# Substitutions in a minibinder against FliS

The target is FliS, a bacterial chaperone for flagellar secretion. Its site is a largely helical surface, with leucines and a tryptophan bordered by tyrosines and charged residues.

Target sequence: MSYGLGAYKKTSVETASKEQILLMLYQAAIKNCKKAIEAIEQKNVAKKGEYIGKMQDIIVELSNSLDFEVGGEVAKELASLYDYILYSSTQANIKIEKSHLEGCLKVLNTLYDGWTEAIKNLKTQTPVKSA

The binder has 69 residues and engages the site mainly through its second and third helices and its tail.

Starting sequence: EEEDEEEDENDTPEEKKERKKMKKRMEKALAFFPKLFKAAASGDGDEEAVKLMKIALAAQLGDGPRLPQ

This is the structural model for those sequences.
């Protein structure tokens, strides 16, 4: 059989737009946040630290991508949310308390859902005429 | 009804103040962004919300976030 198609996996990352990369980063941050919560519940301190660290690396990347000239106050509000996530997840890591990560997860899910809808809507909308 | 964040009894007064400040900033943004997202997705053509949403996206995508290698 010459149908061995499964030997090649294309990574969508190679062709991903900035918007797709943003959503993938959020998905990864959420996943690591959830895994850190699970690790705390299972009393697995090593995995908790690993997953919190991975989430924090993603949040740092998101924060470093901000354009404050373009975004002004909106960019400052985003930076404040990312700073909160970094601070709160550090507290969860030190104190081994999942409630701090549950707060982080709520923020991440809220933003992720919003970005997903915004990206979808902007792709399907005709350009808005400005007066 | 607001939920208070639990205090850590070992924190210094400055650490408690910083945590409260960070939580307040988070709560402000979580009041703002969900409303913005809903208004921008609305079928009623809220042009101000759509404009702000485009600015927020442009700001977040500015230098292009990267996946970990």
């Amino acid at each position: 059989m010459s149908y061995g198609l499964g030997a090649y996996k294309k990574t969508s990352v190679e062709t991903a737009s900035k918007e797709q990369i943003l959503l993938m980063l959020y998905q990864a941050a959420i996943k690591n946040c959830k895994k850190a919560i699970e690790a705390i519940e299972q009393k697995n301190v090593a995995k908790k630290g690993e997953y919190i660290g991975k989430m924090q690396d993603i949040i740092v990347e998101l924060s470093n991508s901000l354009d404050f000239e373009v975004g002004g106050e909106v960019a400052k509000e985003l930076a404040s949310l990312y700073d909160y996530i970094l601070y709160s997840s550090t507290q969860a890591n030190i104190k081994i308390e999942k409630s701090h990560l549950e707060g982080c997860l709520k923020v991440l899910n809220t933003l992720y859902d919003g970005w997903t809808e915004a990206i979808k809507n902007l792709k399907t909308q005709t350009p808005v005429k400005s007066a | 009804e607001e939920e208070d964040e639990e205090e850590d009894e070992n924190d210094t007064p400055e650490e408690k103040k910083e945590r409260k400040k960070m939580k307040k900033r988070m709560e402000k943004a979580l009041a703002f962004f969900p409303k913005l997202f809903k208004a921008a997705a609305s079928g009623d053509g809220d042009e101000e919300a759509v404009k702000l949403m485009k600015i927020a996206l442009a700001a977040q995508l500015g230098d292009g976030p990267r996946l970990p290698q």

All structures and binding outcomes here are computed predictions, with none measured experimentally. Each mutant is made from, and compared with, the working design, meaning the best so far. Substituted residues are always the binder's.

1. Met26→Phe + Phe37→Ser. In helix 2, Met26 lies against target Leu81, Tyr84 and Val107, and Phe37 against target Leu111 and Gly114. Predicted affinity falls. Phe26 keeps the same partners, while Ser37 hydrogen-bonds to the Gly114 backbone but leaves Leu111, and salt bridges to target Lys95 disappear. Lost hydrophobic cover may contribute, though neither substitution is isolated.

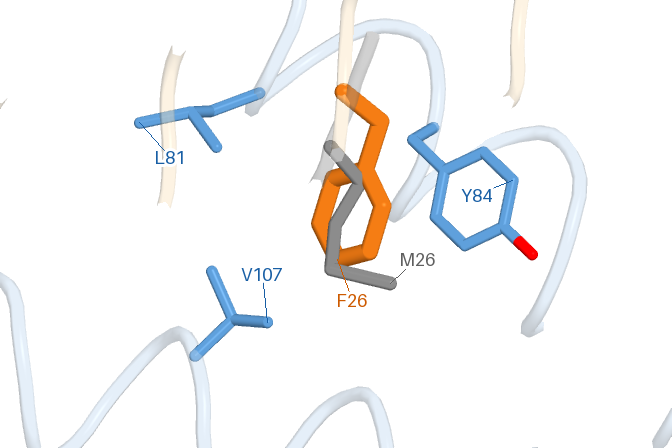
Met26→Phe beside target Leu81, Tyr84 and Val107, with the old side chain gray, the new one orange and target residues blue. Dashes in these pictures mark polar contacts in a single prediction; the discussion ignores those that don't recur across predictions.

2. Met53→Phe + Leu57→Met. In helix 3, Met53 touches target Trp115 and Ala118, and Leu57 touches target Trp115 and Ile119. The prediction is essentially unchanged, so neither is kept. Both new residues reach target Leu122, but Met57 leaves Ile119 and binder Lys54 leaves Leu122, so gains and losses may cancel.

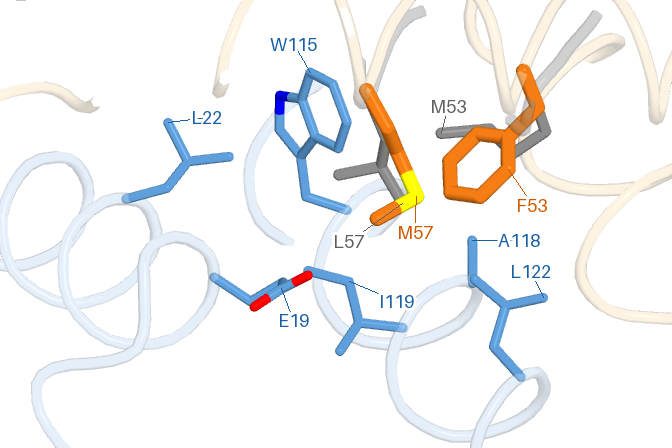
Met53→Phe and Leu57→Met with target Trp115, Ala118, Ile119 and Leu122.

3. Asp8→Val + Arg19→Thr. Asp8 in helix 1 forms a salt bridge with target Lys95, while Arg19 in helix 2 rests on target Tyr87 near that same lysine. The mutant comes out level and is set aside. Val8 only grazes Lys95, and Thr19 hydrogen-bonds to Tyr87. Relief of charge repulsion may offset the lost bridge.

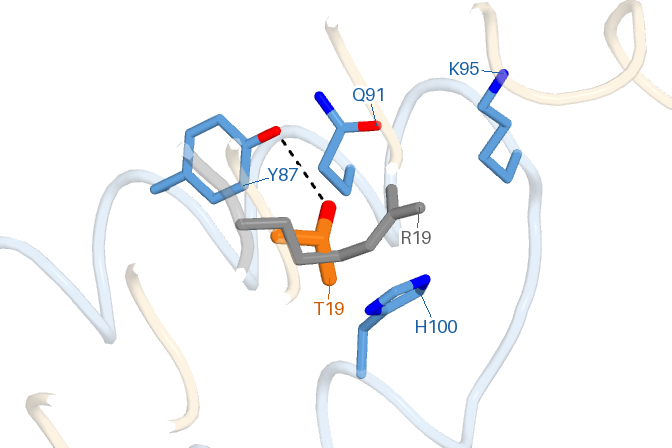
Arg19→Thr with target Tyr87 and Lys95.

4. Phe33→His + Phe37→Asn. Together these helix 2 rings cover target Val74, Glu77, Leu78, Leu81, Leu111 and Gly114. Predicted affinity falls sharply. The binder cannot be placed reliably, so the new contacts are unknown. Polar side chains probably suit this leucine-rich patch poorly, since burying them sacrifices hydrogen bonds to water.

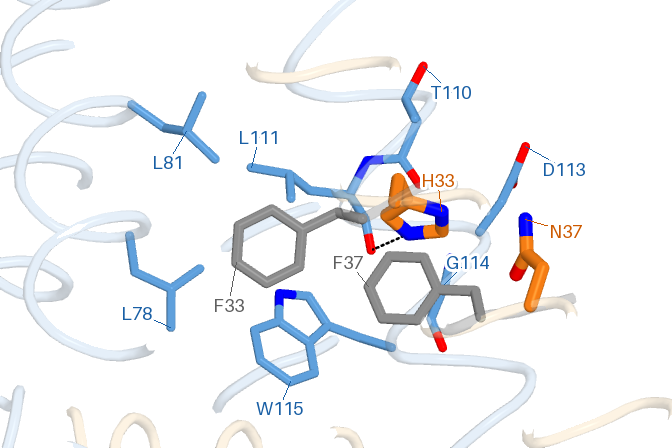
Phe33→His and Phe37→Asn with target Leu78, Leu81, Leu111 and Gly114.

5. Ala29→Asn + Met53→Phe. Ala29 in helix 2 touches target Leu81, and Met53 meets target Trp115 and Ala118. This mutant comes out ahead in the prediction and becomes the working design. Asn29 keeps Leu81, reaches target Glu77 and hydrogen-bonds to target Ser80. Phe53 adds target Leu122, and the binder's Ala41 backbone bonds to target Asn121. Because Phe53 brought no net gain in mutant 2, an amide at the patch's polar edge may be the advantage, although neither substitution is tested alone.

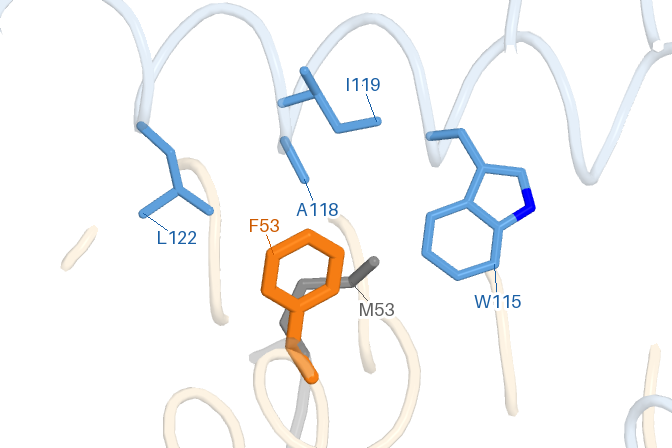
Met53→Phe with target Trp115, Ala118 and Leu122.

6. Glu15→Trp + Gln60→Trp. Glu15 in helix 2 only brushes target Tyr87. Gln60 in helix 3 sits among target Leu22, Leu66, Tyr82 and Trp115, hydrogen-bonding to Tyr82 and the target's Leu62 backbone. The pair is expected to hurt greatly, and no dependable binding arrangement emerges. Tryptophan at position 60 likely crowds the pocket and cannot reproduce the amide's bonds.

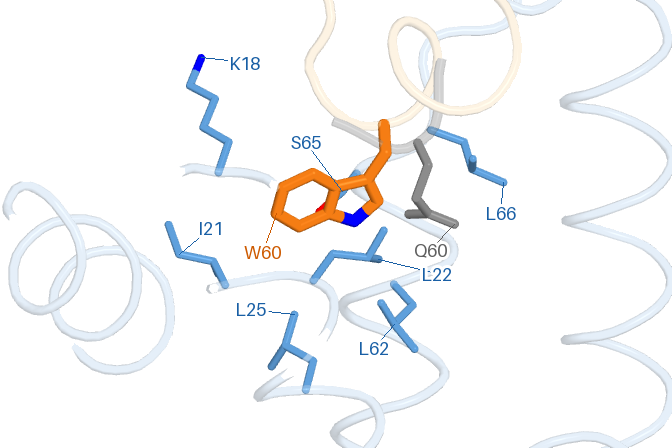
Gln60→Trp with target Leu22, Leu62 and Leu66.

7. Glu6→Asp + Arg66→Glu. Glu6 in helix 1 has no lasting partner, and the backbone of Arg66 in the tail hydrogen-bonds to target Glu61. Predicted affinity holds steady, and the pair is not adopted. Asp6 stays free and Glu66 keeps the bond, presumably because a backbone contact depends little on side-chain charge.

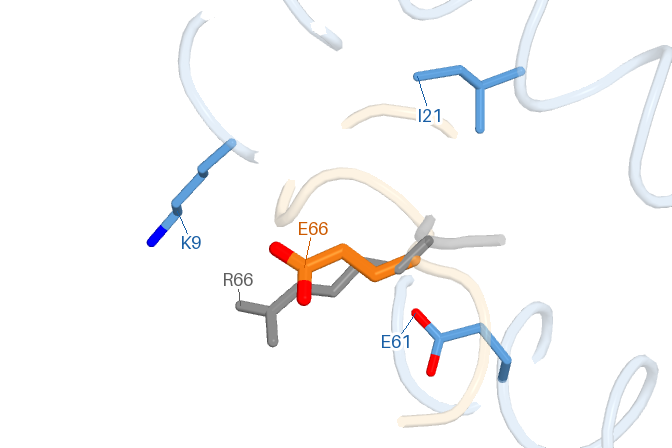
Arg66→Glu with target Lys9, Ile21 and Glu61.

8. Met26→Phe + Ile55→Met. Met26 contacts target Leu81, Tyr84 and Val107, and Ile55 in helix 3 covers target Gly71. The mutant comes out behind in the prediction. Met55 merely skims the target. Phe26 keeps its partners, but binder Leu30 and Phe33 lose target Thr110 and Leu111, respectively. A second setback involving Phe26 suggests that a rigid ring fits less well than flexible methionine, though the accompanying substitutions could be responsible.

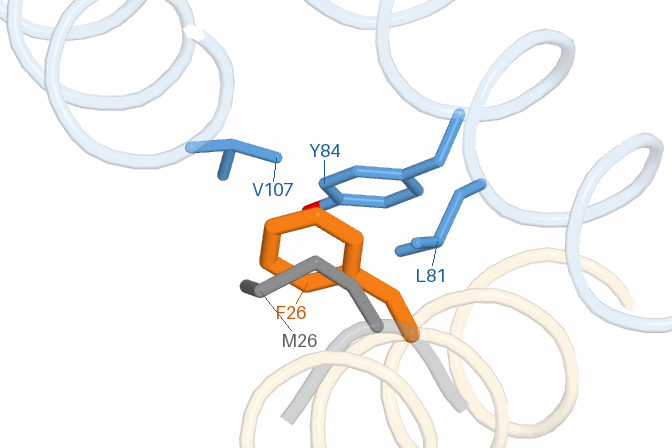
Met26→Phe with target Leu81, Tyr84 and Val107.

9. Phe37→Tyr + Gln60→Ile. Phe37 lies on target Leu111, Gly114 and Trp115, and Gln60 bonds to target Leu62 and Tyr82. Predicted affinity falls. Tyr37 trades its packing against Leu111 for a bond to that residue's backbone. Ile60 makes broad hydrophobic contact but loses the hydrogen bonds, which may leave buried polar groups unpaired. The added hydroxyl could also carry a cost.

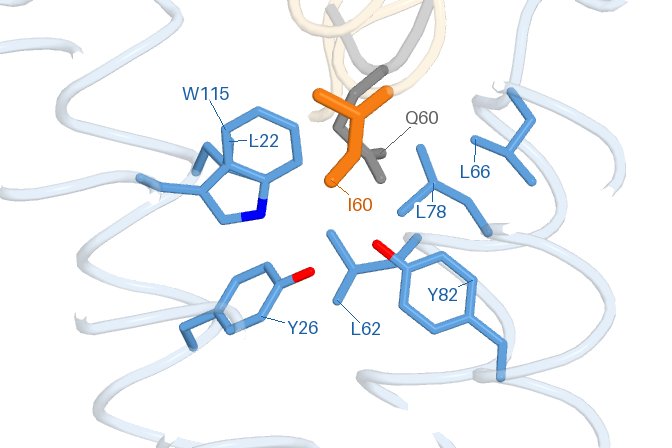
Gln60→Ile with target Leu22, Leu62, Tyr82 and Trp115.

10. Glu2→Asn + Asp63→Gln. Of these loop residues, Glu2 makes no consistent contact, while Asp63 pairs backbone to backbone with target Ser65. The prediction hardly moves, and the working design stands. Gln63 keeps the bond and adds packing against Ser65, again suggesting that a backbone contact tolerates side-chain changes.

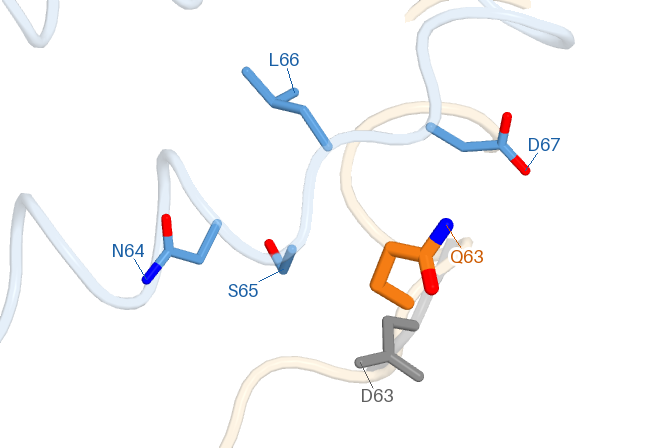
Asp63→Gln with target Asn64, Ser65 and Asp67.

11. Ala41→Gly + Ala59→Tyr. Ala41 in helix 2 touches target Glu117 and Ala118 and bonds through its backbone to target Asn121. Ala59 in helix 3 shares a backbone hydrogen bond with target Asp67. The mutant comes out far behind in the prediction, without a trustworthy placement. Glycine may loosen its helix, or tyrosine may collide with the target's loop.

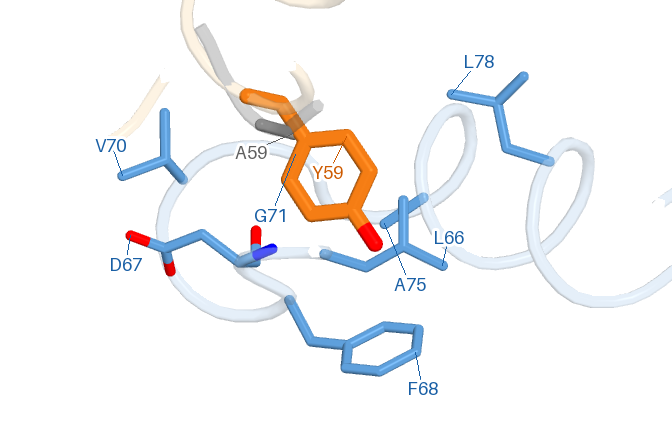
Ala59→Tyr with target Leu66, Asp67 and Val70.

12. Phe53→Val + Pro65→Lys. Phe53 spans target Trp115, Ala118 and Leu122, and Pro65 in the tail meets target Leu25 and Ser65. Predicted affinity stays about the same, and neither is kept. Val53 scarcely reaches Ala118 and Lys65 has no stable partner. Binder Phe37 and Ala56 pick up Ala118 and Trp115, respectively, but the contacts do not fully explain the tolerance.

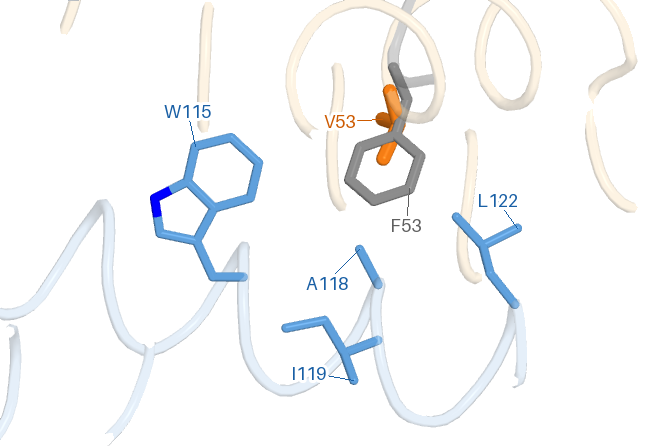
Phe53→Val with target Trp115, Ala118 and Leu122.

13. Glu2→Lys + Asn29→Tyr. Glu2 has no regular partner, whereas Asn29 touches target Glu77 and Leu81 and bonds to target Ser80. The change is expected to hurt. Tyr29 lies against the same residues without the hydrogen bond. Since Lys2 remains unengaged, losing that bond is the likelier cause.

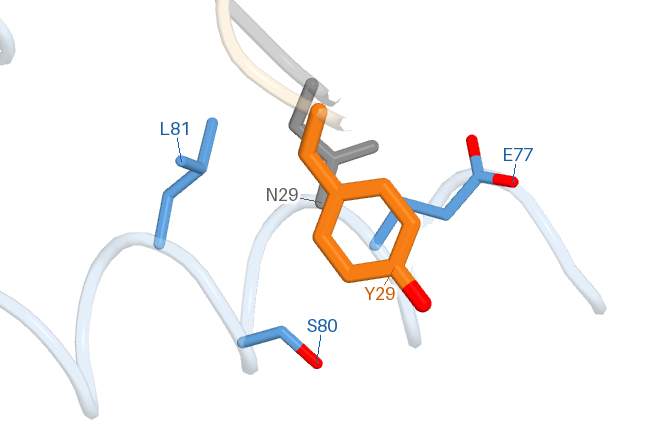
Asn29→Tyr with target Glu77, Ser80 and Leu81.

14. Leu52→Phe + Phe53→Ile. In helix 3, Leu52 grazes target Val74, and Phe53 covers target Trp115, Ala118 and Leu122. Predicted affinity falls. Phe52 settles against Val74, Ile53 retains only Ala118, and binder Ala41 loses its bond to target Asn121. Valine was tolerated at position 53, so the larger residue at 52, or the combination, may shift the helices.

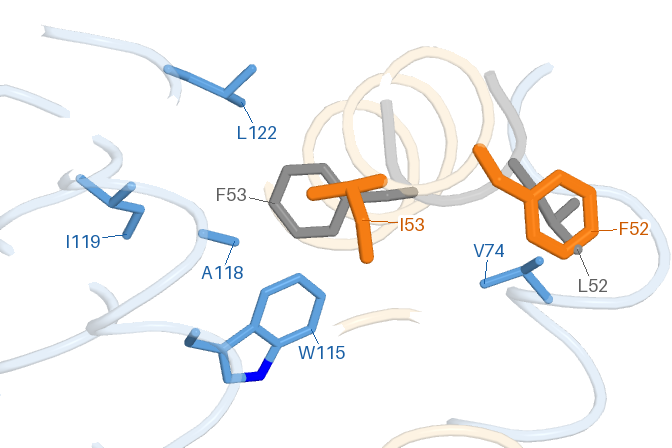
Leu52→Phe and Phe53→Ile with target Val74, Trp115 and Ala118.

15. Glu15→Asn + Leu61→Ala. Glu15 lightly touches target Tyr87, and Leu61 in helix 3 rests against target Lys18, Glu19 and Leu22. The mutant is level in the prediction and is not retained. Asn15 has no firm contact and Ala61 keeps only Lys18, suggesting that leucine adds little at this partly charged edge.

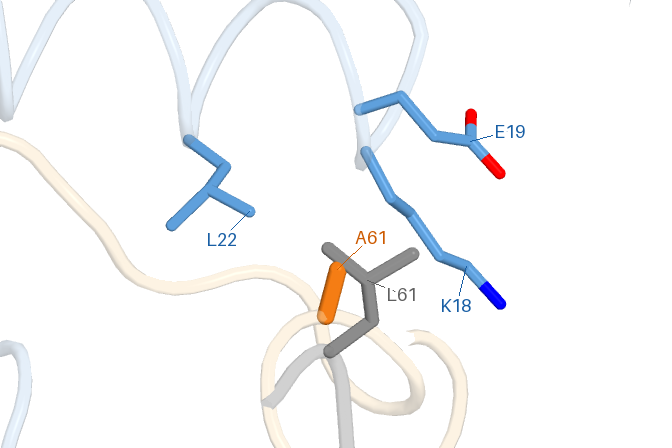
Leu61→Ala with target Lys18, Glu19 and Leu22.

16. Met22→His + Pro34→Ala. In helix 2, Met22 contacts target Asp83, Tyr84 and Tyr87, and Pro34 contacts target Thr110. Predicted affinity rises substantially, making this the working design. His22 stays against both tyrosines, Ala34 has no persistent contact, and binder Glu15 gains a salt bridge to target Lys95. Replacing proline restores a backbone hydrogen-bond donor and may regularize the helix, while histidine may suit its aromatic, polar surroundings. Their contributions cannot be separated.

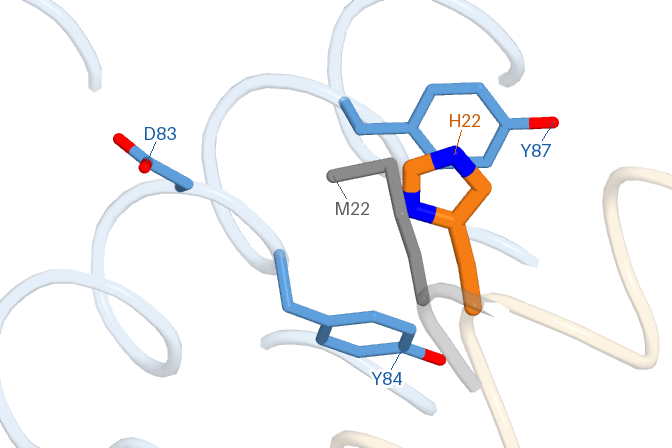
Met22→His with target Asp83, Tyr84 and Tyr87.

17. Leu57→Arg + Leu61→Ile. Leu57 touches target Trp115 and Ile119, and Leu61 touches target Lys18, Glu19 and Leu22. Predicted affinity is about unchanged, so the working design stays. Ile61 keeps the same partners. Arg57 retains Trp115 and forms a salt bridge with Glu19, perhaps balancing the loss of Ile119.

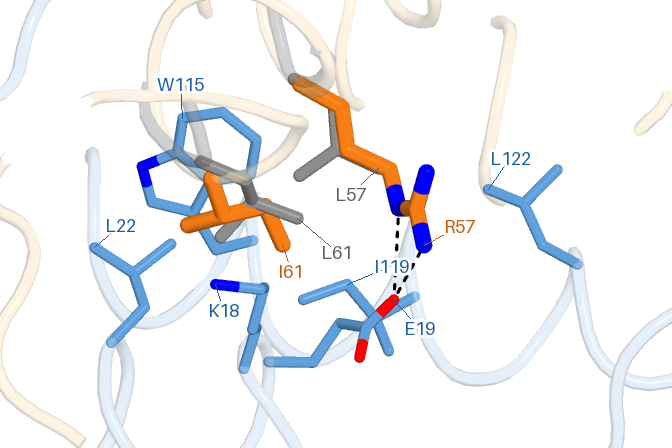
Leu57→Arg and Leu61→Ile with target Glu19, Leu22, Trp115 and Ile119.

The best design overall is mutant 16, carrying Met22→His + Ala29→Asn + Pro34→Ala + Met53→Phe. It comes out far ahead of the start in the prediction, with a confidently modelled interface.

Final sequence: EEEDEEEDENDTPEEKKERKKHKKRMEKNLAFFAKLFKAAASGDGDEEAVKLFKIALAAQLGDGPRLPQ

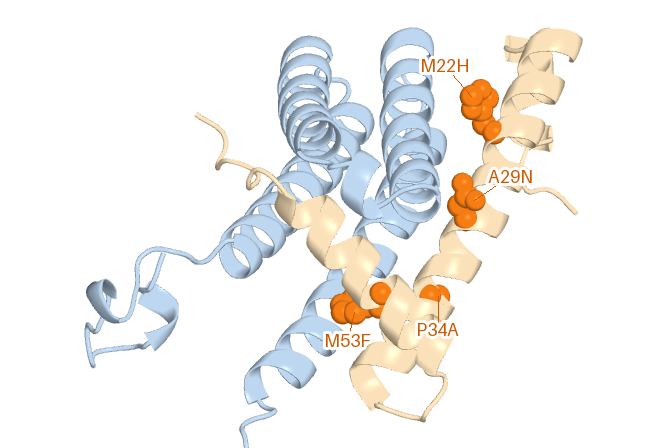
The final complex, with the target pale blue, the binder pale orange and side chains that differ from the start as orange spheres.

Because substitutions come in pairs, preferences at single positions remain inferences. The predictions favor a hydrophobic face on binder helix 2, where Met26, Leu30, Phe33 and Phe37 cover the target surface around Leu81, Val107 and Leu111. Alongside it they favor histidine at 22 against the target's tyrosines, a compact hydrogen-bonding amide at 29 facing target Ser80, and alanine over proline at 34. In helix 3 they favor glutamine at 60, bonded to target Tyr82 and the Leu62 backbone. Binder Phe53 covers target Trp115 and Leu122, although its ring appears dispensable, and binder positions 57, 61, 63, 65 and 66 tolerate the changes tried.

The predictions disfavor mutants with polar groups at binder positions 33 and 37, aromatic rings at 26, 29 or 52, hydrophobic replacements for Gln60, or glycine at 41 combined with a bulky residue at 59.